The surface we are looking at is a patch of strands and loops, with a little helix at one edge, where hydrophobic side chains lie among lysines and acidic residues. It belongs to the common gamma subunit of the pyruvate/ketoisovalerate oxidoreductases of Thermococcus kodakarensis, and the binder covering it is a nanobody.

Here is the target: MIEIRFHGRGGQGAVTAANILASAAFKEGKYVQAFPFFGVERRGAPVTAFTRIDDKPIRIKTQIYEPDVVVVLDPSLLDTVDVTAGLKDGGIVIVNTEKSKEEVLEKLKKKPGKLALVDATGIALEILGLPITNTAILGAVAKATGLVKLESVQEAIKETFSGALGEKNAKAAEEAFNKTVVYEL

And here is the starting nanobody: QLQLVESGGGLVQAGGSMRLSCAASGSIALYRMGWHRQAPGKQRELVAAIYRGETDYDDSVKGRFTISRDNTKNTVYLQMNSLKVEDTAVYYCARAEIYSRNEYAYWGQGTQVTVSS

Backbone model:
């Protein structure tokens, strides 16, 4: 079983990212769960969302306290939230940022085993005209983890967003997949 | 890139013991790690695997071989006991991606194990 925690701010679509990742894994014949933090998403506040992926039925109904993978949608959270809280030893951290590996590592309370960096905001601005990162970052998830194929992420995106919007979001995920830098630590 | 370096191979008499080591240049903790072997003229086969404390063995080595790891040293071990001539092969260390059960993405160069009768 692989457990993923998304960190964002209210209105950034952390739950949507968790759902799209789950849908992509489901298309590959895996068992999935996706759910928000308990309560309602509040705009601007730090929020979390969760995805579980396994090759057998998931019987667990608890929250995710010890993630294998952490995805940071908003780099400002690194200054105020311990995004590595409960991260398993050797876990994966994926960050939307323009900052260097060294700058990001200085802000993490726990050293990951793998760090993946992408400027998903810049990609989204270029391709979508908006700083909407929740779909683009999933290209980085595919590259850094191999949990899902890029093609499955793109199909899940197009099922979530129709028409030209879906095509542009799928392209943003592909661009993020190509531009993500992965560090084995 | 992740590097895997095997050591500890060599010549041993049948019935003897040997310990192989695999040093990784990065974290192994969350990954399926495997020992594979390739005898002359044969296909590479999985010998033993370890994933988060679960172990799996080929039937031909059960009870004789033990896979273990030290995540703080990023090292995987294969303890080989009661060695047979049939165990003669090049032994490879491999690491899968976090999602994979059977697909190994990173391979060492291998270490020769020769069991003489």
């Amino acid at each position: 079983m692989i457990e993923i925690r998304f960190h964002g701010r209210g209105g950034q679509g952390a739950v949507t990212a968790a759902n799209i990742l789950a849908s992509a894994a489901f298309k590959e014949g895996k068992y999935v769960q996706a759910f928000p933090f308990f309560g309602v998403e509040r705009r601007g506040a730090p929020v979390t969302a969760f995805t579980r992926i396994d090759d057998k039925p998931i019987r667990i109904k608890t929250q995710i306290y010890e993630p294998d993978v952490v995805v940071v949608l908003d780099p400002s959270l690194l200054d105020t939230v311990d995004v590595t809280a409960g991260l398993k030893d050797g876990g994966i951290v994926i960050v939307n940022t323009e900052k260097s590996k060294e700058e990001v590592l200085e802000k993490l309370k726990k050293k990951p085993g793998k760090l993946a960096l992408v400027d998903a905001t810049g990609i989204a601005l270029e391709i979508l005209g908006l700083p909407i990162t929740n779909t683009a970052i999933l290209g980085a998830v595919a590259k850094a983890t191999g949990l899902v194929k890029l093609e499955s992420v793109q199909e899940a995106i197009k099922e979530t967003f129709s028409g030209a919007l879906g095509e542009k979001n799928a392209k943003a995920a592909e661009e993020a997949f190509n531009k993500t830098v992965v560090y084995e630590l | 890139q992740l590097q895997l370096v095997e050591s500890g191979g060599g010549l041993v008499q049948a019935g003897g013991s040997m310990r192989l080591s695999c040093a990784a240049s990065g974290s192994i903790a969350l990954y399926r790690m495997g020992w594979h072997r390739q005898a002359p003229g044969k296909q590479r086969e999985l010998v033993a695997a370890i994933y988060r404390g679960e172990t799996d063995y080929d039937d031909s080595v059960k009870g004789r071989f033990t896979i273990s790891r030290d995540n703080t040293k990023n090292t995987v071990y294969l303890q080989m006991n009661s060695l047979k001539v049939e165990d003669t092969a090049v032994y490879y260390c491999a690491r899968a991606e976090i999602y994979s059960r059977n697909e190994y993405a990173y391979w060492g160069q291998g270490t020769q194990v020769t069991v003489s009768s």

All the structures and binding outcomes here come from computation, and none from measurement. Residues are numbered sequentially along each chain, without an antibody numbering scheme. Every edit is in the nanobody, whose binding loops are called CDRs, and we compare each variant with the parent sequence, meaning the best design so far.

## Variant 1: position 30

If we change leucine 30 to isoleucine, the prediction is essentially no change in binding. Leu30, in CDR1, rests against the target's Asp68, Lys88, Gly90 and Gly91. Isoleucine's placement is uncertain, but its matching size and hydrophobicity may let it stand in. We keep leucine.

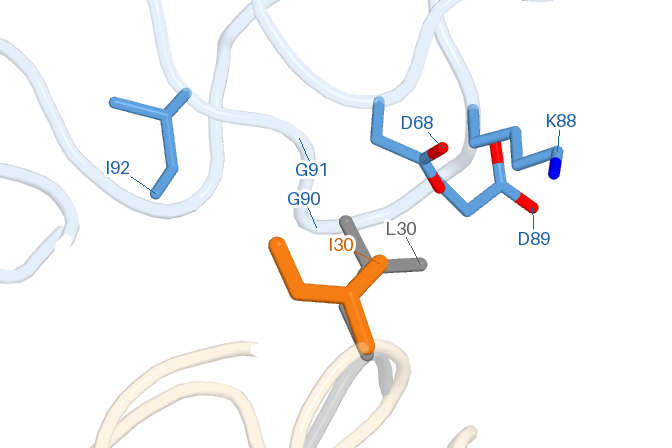
Leucine 30 to isoleucine, with the old side chain in gray, the new one in orange, and target Asp68 and Lys88 through Ile92 in blue. Each close-up shows one of several predicted models, with close polar atoms joined by dashes; the text goes by what most predictions agree on, which may be fewer bonds.

## Variant 2: position 26

The glycine 26 to phenylalanine variant has a lower estimated affinity than the parent sequence. This CDR1 glycine only grazes the target's Leu185, and the phenylalanine cannot be placed reliably. Perhaps the loop needs glycine's flexibility or lacks room for a ring. Glycine stays.

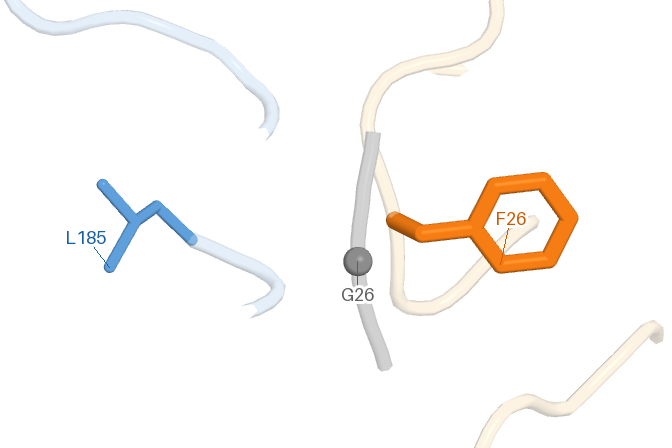
Glycine 26 to phenylalanine, beside target Leu185.

## Variant 3: position 30

According to the model, leucine 30 to tryptophan impairs recognition of the target. Leucine lies against target Gly90 and Gly91, which means lying close to backbone. We have no dependable structure for the variant, but that surface may be unable to make way for a bulky indole. The edit is dropped.

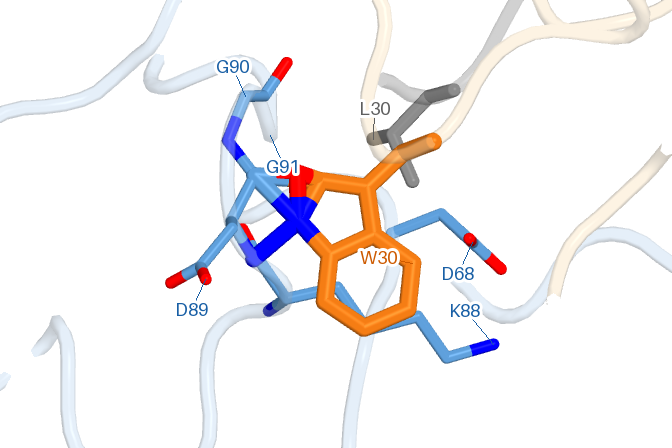
Leucine 30 to tryptophan, with target Asp68 and Lys88 through Gly91.

## Variant 4: position 52

Change arginine 52 to lysine, and the computed verdict is probably impairment. Arg52, in CDR2, forms a salt bridge with target Asp68 and a hydrogen bond to the backbone of target Met1. Lysine keeps the charge, but its single amino group may struggle to serve both partners. Its contacts are unresolved, and we keep arginine.

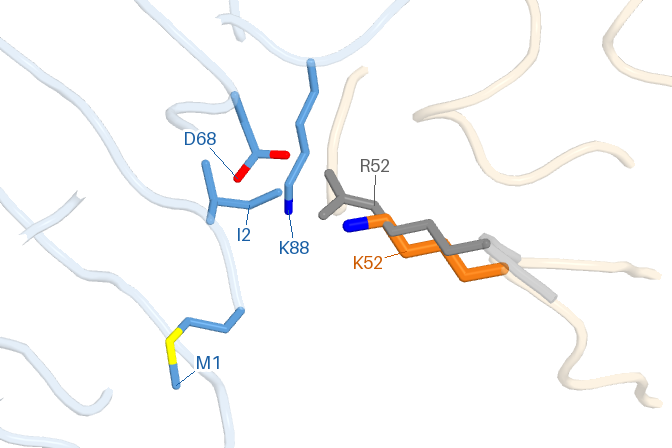
Arginine 52 to lysine, among target Met1, Ile2, Asp68 and Lys88.

## Variant 5: positions 27 and 98

With serine 27 to phenylalanine and isoleucine 98 to serine together, affinity is estimated to fall. Ser27, in CDR1, only brushes the target, whereas Ile98, in CDR3, nestles against target Ile2, Ile92 and Thr145. Losing hydrophobic contact could hurt, as could adding bulk to CDR1. The new arrangement is uncertain and we cannot separate the edits, so neither is carried forward.

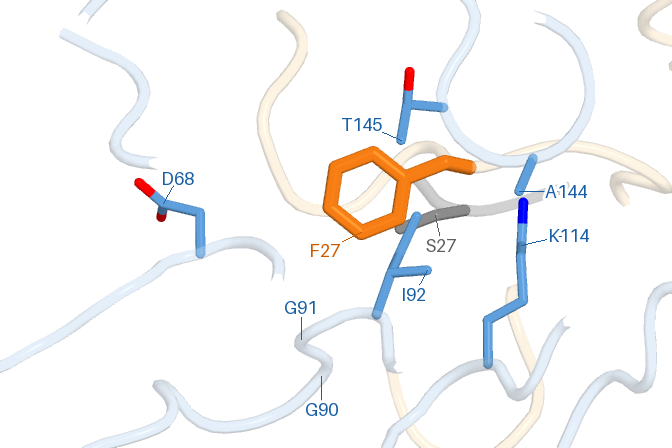
Serine 27 to phenylalanine, with the old binder overlaid on the new pose, near target residues including Gly90, Ile92 and Lys114.

## Variant 6: positions 26 and 30

The model suggests that glycine 26 to tyrosine, paired with leucine 30 to tyrosine, weakens recognition. Neither ring has a trustworthy position. Both sites have already fared poorly with a single aromatic edit, so crowding around CDR1 is a plausible reading. The parent sequence stands.

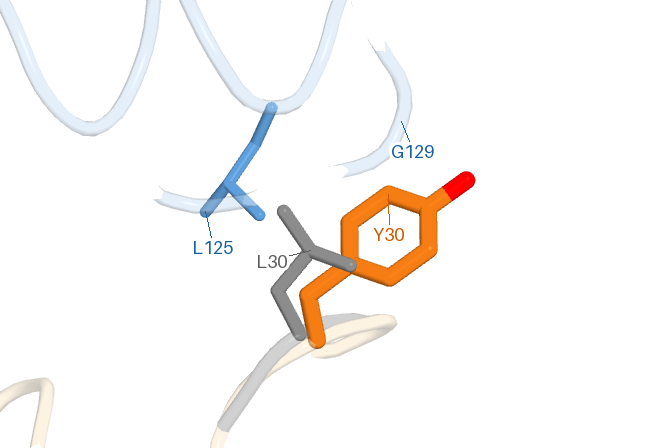
Leucine 30 to tyrosine, with the old binder overlaid on the new pose and target Leu125 and Gly129 drawn.

## Variant 7: position 52

If we change arginine 52 to histidine, binding is expected to stay about the same. Arginine is attracted to target Asp68 but also sits near the positive Lys88. A mostly neutral histidine might give up attraction and repulsion together, though we lack a reliable structure to check this. Arginine remains.

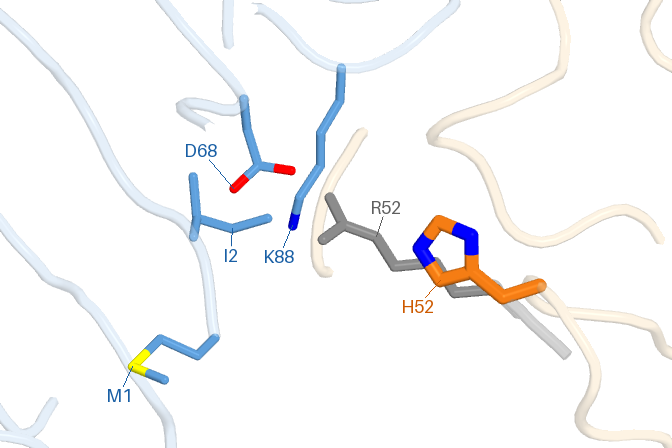
Arginine 52 to histidine, with target Met1, Ile2, Asp68 and Lys88.

## Variant 8: positions 97 and 99

The variant combining glutamate 97 to tyrosine with tyrosine 99 to leucine has a higher estimated affinity than the parent sequence. In CDR3, Glu97 gives up its salt bridge to target Lys114, and Tyr97 finds no lasting partner. Meanwhile, where Tyr99 lies against target Gly146 and Leu147, Leu99 reaches Ile2, Lys30, Ile53 and Asp54 as well as Leu147.

Elsewhere, binder Leu30 trades target Lys88 for Ile92, and binder Arg101 comes near the like charge of target Lys56. A better hydrophobic fit at position 99 may outweigh the electrostatic costs, but neither edit is tested alone. Both enter the parent sequence.

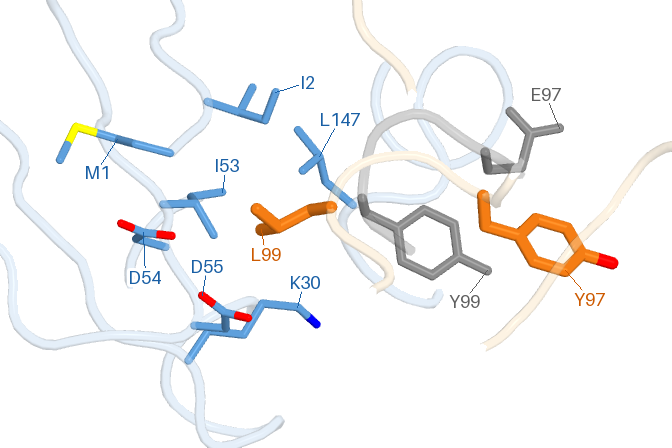
Tyrosine 99 to leucine and glutamate 97 to tyrosine, with target residues including Ile2, Lys30, Ile53, Asp54 and Leu147.

## Variant 9: position 30

In this new background, the model has leucine 30 to isoleucine impairing recognition. Leu30 now touches target Asp68, Gly90, Gly91 and Ile92. Isoleucine branches closer to the backbone, which may suit this arrangement less well than the earlier one, although its position is unresolved. We keep leucine.

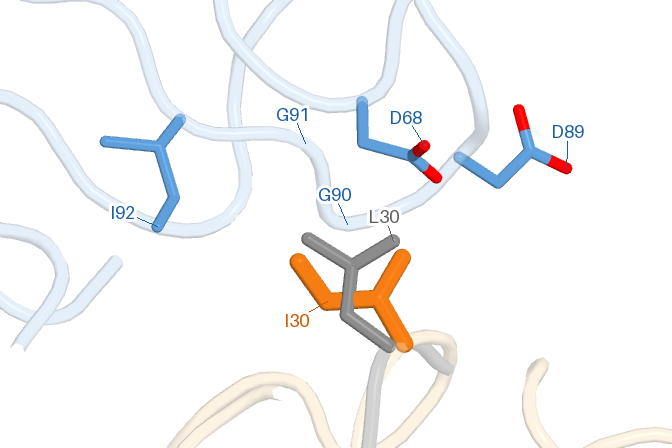
Leucine 30 to isoleucine, against target Asp68 and Asp89 through Ile92.

## Variant 10: position 98

Introduce isoleucine 98 to valine, and the predicted verdict is severe impairment. In the parent sequence, Ile98 meets target Ile2 and Leu147. Valine is just one carbon smaller, and without a dependable structure we can only infer that reaching this hydrophobic patch matters a great deal. Valine is set aside.

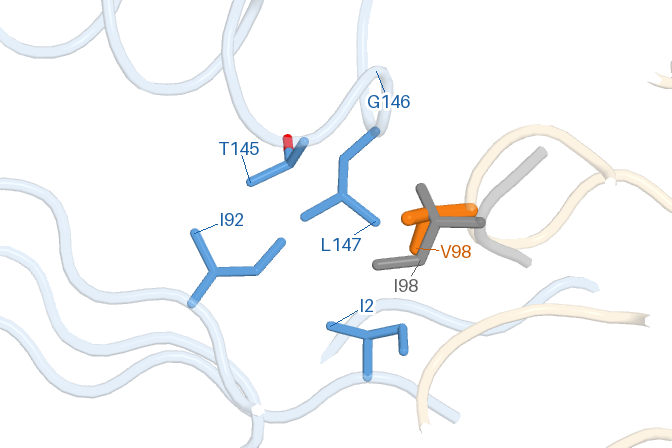
Isoleucine 98 to valine, with target Ile2, Ile92 and Thr145 through Leu147.

## Variant 11: position 52

The arginine 52 to histidine variant is now estimated to bind more weakly than the parent sequence. His52 keeps the hydrogen bond to the target's Met1 backbone, but the salt bridge to Asp68 becomes a hydrogen bond.

The rest of the interface shifts too. Binder Ser27 and Tyr51 gain hydrogen bonds to target Glu184 and Met1, respectively. Binder Leu30 takes over contact with target Ile2 from Ile98, and binder Arg101 loses its salt bridge to target Asp55. In this background the losses apparently outweigh the gains, so arginine stays.

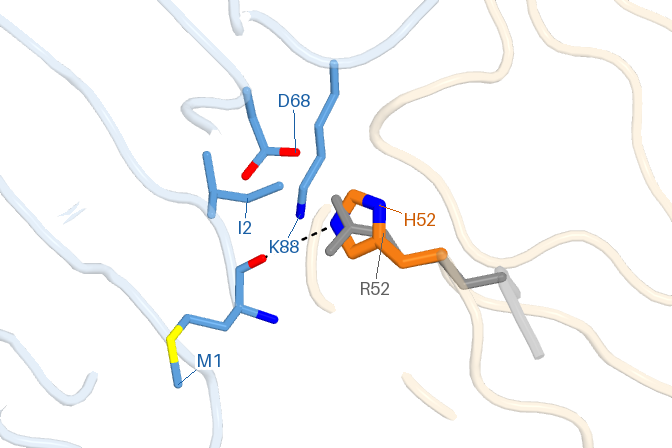
Arginine 52 to histidine, beside target Met1, Ile2, Asp68 and Lys88.

## Variant 12: position 98

Per the model, isoleucine 98 to tryptophan greatly impairs recognition. The indole has no well-defined placement, and it may simply be too large for isoleucine's space beside target Ile2 and Leu147. Hydrophobicity alone seems insufficient here, and the edit is dropped.

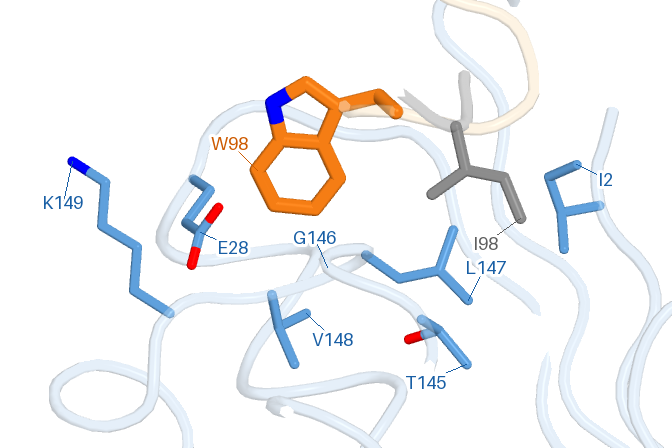
Isoleucine 98 to tryptophan, with target Ile2, Glu28 and Thr145 through Lys149.

## Variant 13: position 30

If we change leucine 30 to glutamine, the forecast is a large loss of binding. The new contacts are unclear, but an amide in leucine's place, against target Gly90, Gly91 and Ile92, might shed water without finding hydrogen bonds in return. Leucine is retained.

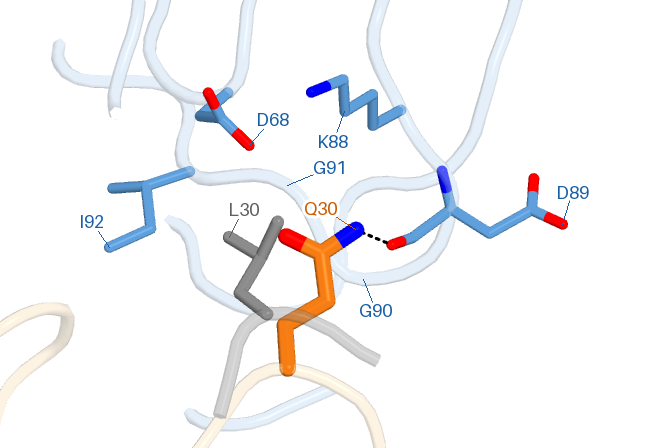
Leucine 30 to glutamine, with target Asp68 and Lys88 through Ile92.

## Variant 14: position 30

For leucine 30 to histidine, estimated affinity is far below that of the parent sequence. Histidine could in principle bond with target Asp68, but no reliable structure supports that. A flat, polar ring is probably a poor substitute for leucine beside target Ile92, and we leave it behind.

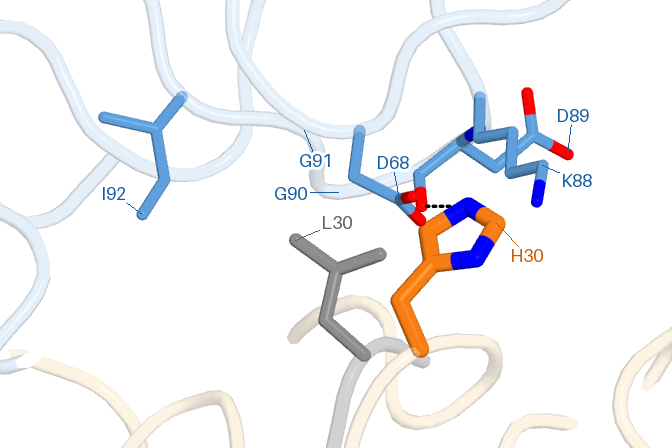
Leucine 30 to histidine, near target Asp68 and Lys88 through Ile92.

## Variant 15: position 30

The model indicates that leucine 30 to serine sharply reduces recognition. Serine is unlikely to crowd anything, so although its placement is uncertain, the result suggests that leucine's nonpolar bulk does useful work against the target's glycine loop and Ile92. The parent sequence is unchanged.

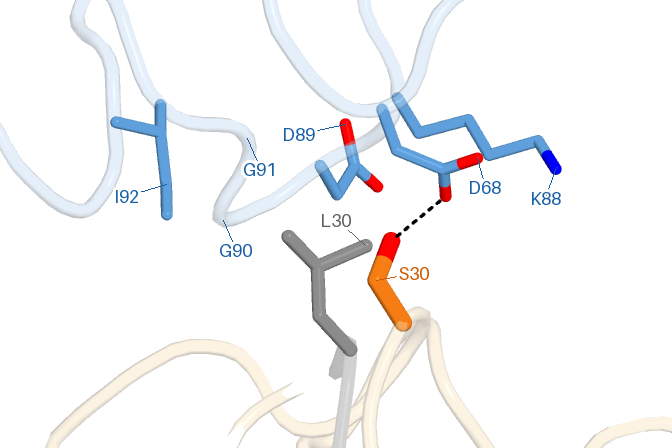
Leucine 30 to serine, alongside target Asp68 and Lys88 through Ile92.

## Variant 16: position 27

Change serine 27 to valine, and binding is predicted to suffer badly. Ser27 makes only glancing contact with target Gly90, Gly113 and Leu185, and valine cannot be located with confidence. These contacts do not explain so large an effect, though a branched residue might distort CDR1. We keep serine.

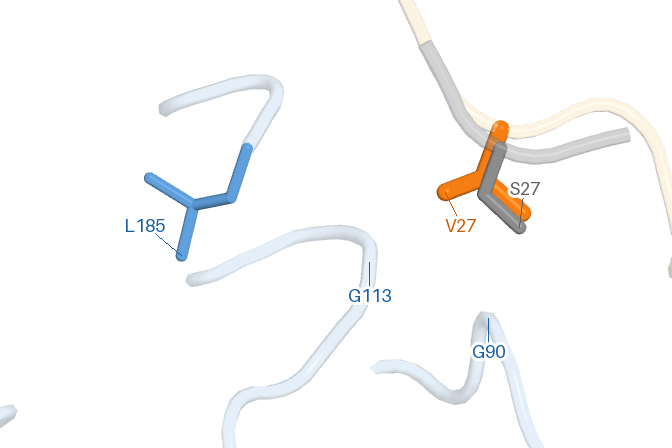
Serine 27 to valine, with target Gly90, Gly113 and Leu185.

## Variant 17: position 98

The isoleucine 98 to leucine variant has a higher estimated affinity than the parent sequence. Leu98 keeps the contacts with target Ile2 and Leu147 and adds the helix residue Thr145. Set beside valine and tryptophan, this suggests that isoleucine's volume already suits the site and that moving the branch outward improves the fit. Leu98 is carried forward.

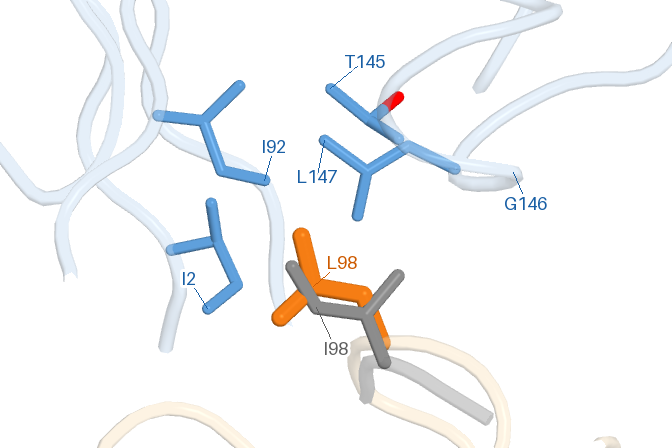
Isoleucine 98 to leucine, among target Ile2, Ile92 and Thr145 through Leu147.

## Variant 18: position 105

According to the model, alanine 105 to glutamate enhances recognition. Neither side chain at this CDR3 position holds a steady contact with the target here, so direct contacts do not explain the gain. The effect may be indirect, since binder Leu2 now rests against target Glu184 and binder Tyr106 hydrogen-bonds to it. Glu105 joins the parent sequence.

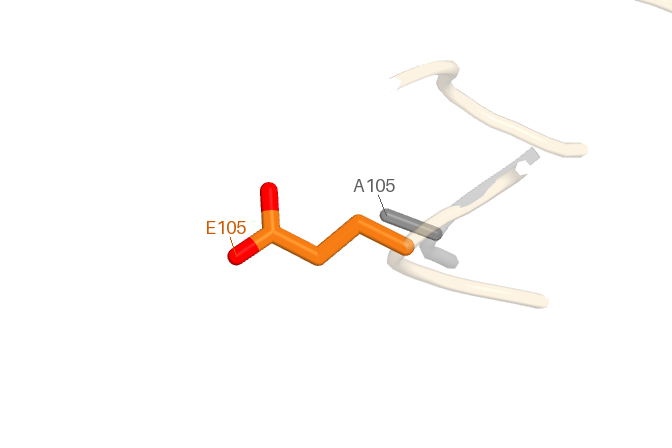
Alanine 105 to glutamate, with no target residue near enough to draw.

## Variant 19: position 30

If we now introduce leucine 30 to isoleucine, the predicted verdict is improvement. In this parent sequence Leu30 touches target Asp68 and Gly90, whereas Ile30 meets the hydrophobic Ile92. Binder Gln1 gains a hydrogen bond to the backbone of target Glu184, binder Arg52 recovers its bond to the Met1 backbone, and binder Tyr97 settles against target Gly146.

We keep the edit. It has been neutral, then unfavorable, then favorable, which suggests that the best shape at this CDR1 position depends on how CDR3 seats the nanobody.

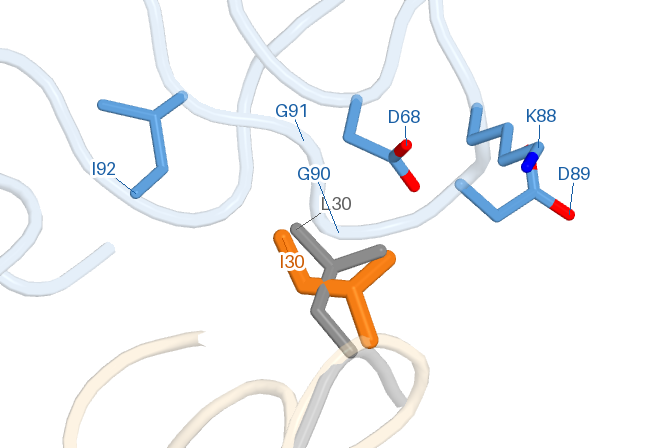
Leucine 30 to isoleucine, with target Asp68 and Asp89 through Ile92.

## What this target wants

That last variant is the best overall, and its predicted binding is far better than that of the starting design. It carries Ile30, Tyr97, Leu98, Leu99 and Glu105, and its interface is modelled with confidence.

Here is its sequence: QLQLVESGGGLVQAGGSMRLSCAASGSIAIYRMGWHRQAPGKQRELVAAIYRGETDYDDSVKGRFTISRDNTKNTVYLQMNSLKVEDTAVYYCARAYLLSRNEYEYWGQGTQVTVSS

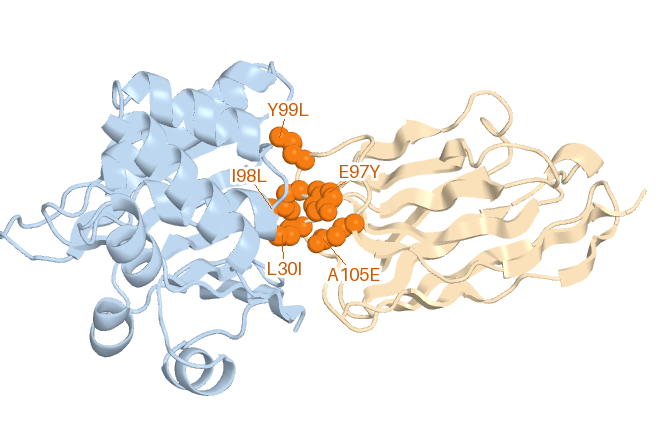
The whole final complex, with the target in pale blue, the binder in pale orange, and side chains that differ from the start as orange spheres.

The predictions favor medium-sized aliphatic side chains at the center of the interface. Binder Leu98 lies against target Ile2, Ile92, Thr145 and Leu147, with a backbone hydrogen bond to Thr145. Leu99, favored in combination with Tyr97, extends that cover toward target Ile53. Position 30 does best with leucine or isoleucine, depending on the rest of the sequence.

Around that center, the favored design offers complementary charges. Binder Arg52, Arg95 and Arg101 pair with target Asp68, Glu184 and Asp55, respectively. Binder Glu54, Glu103 and, in this final structure, Glu105 pair with target Lys56, Lys149 and Lys114. The nanobody's Gln1, Leu2 and Tyr106 gather around target Glu184. Of these outer positions only 52 and 105 are varied, and the predictions favor arginine and glutamate there, with histidine matching arginine only in the starting background.

Finally, the predictions argue against aromatic or polar residues at position 30, against anything smaller or much bulkier than leucine at 98, and against added bulk at Gly26 and Ser27, however light their contact with the target looks.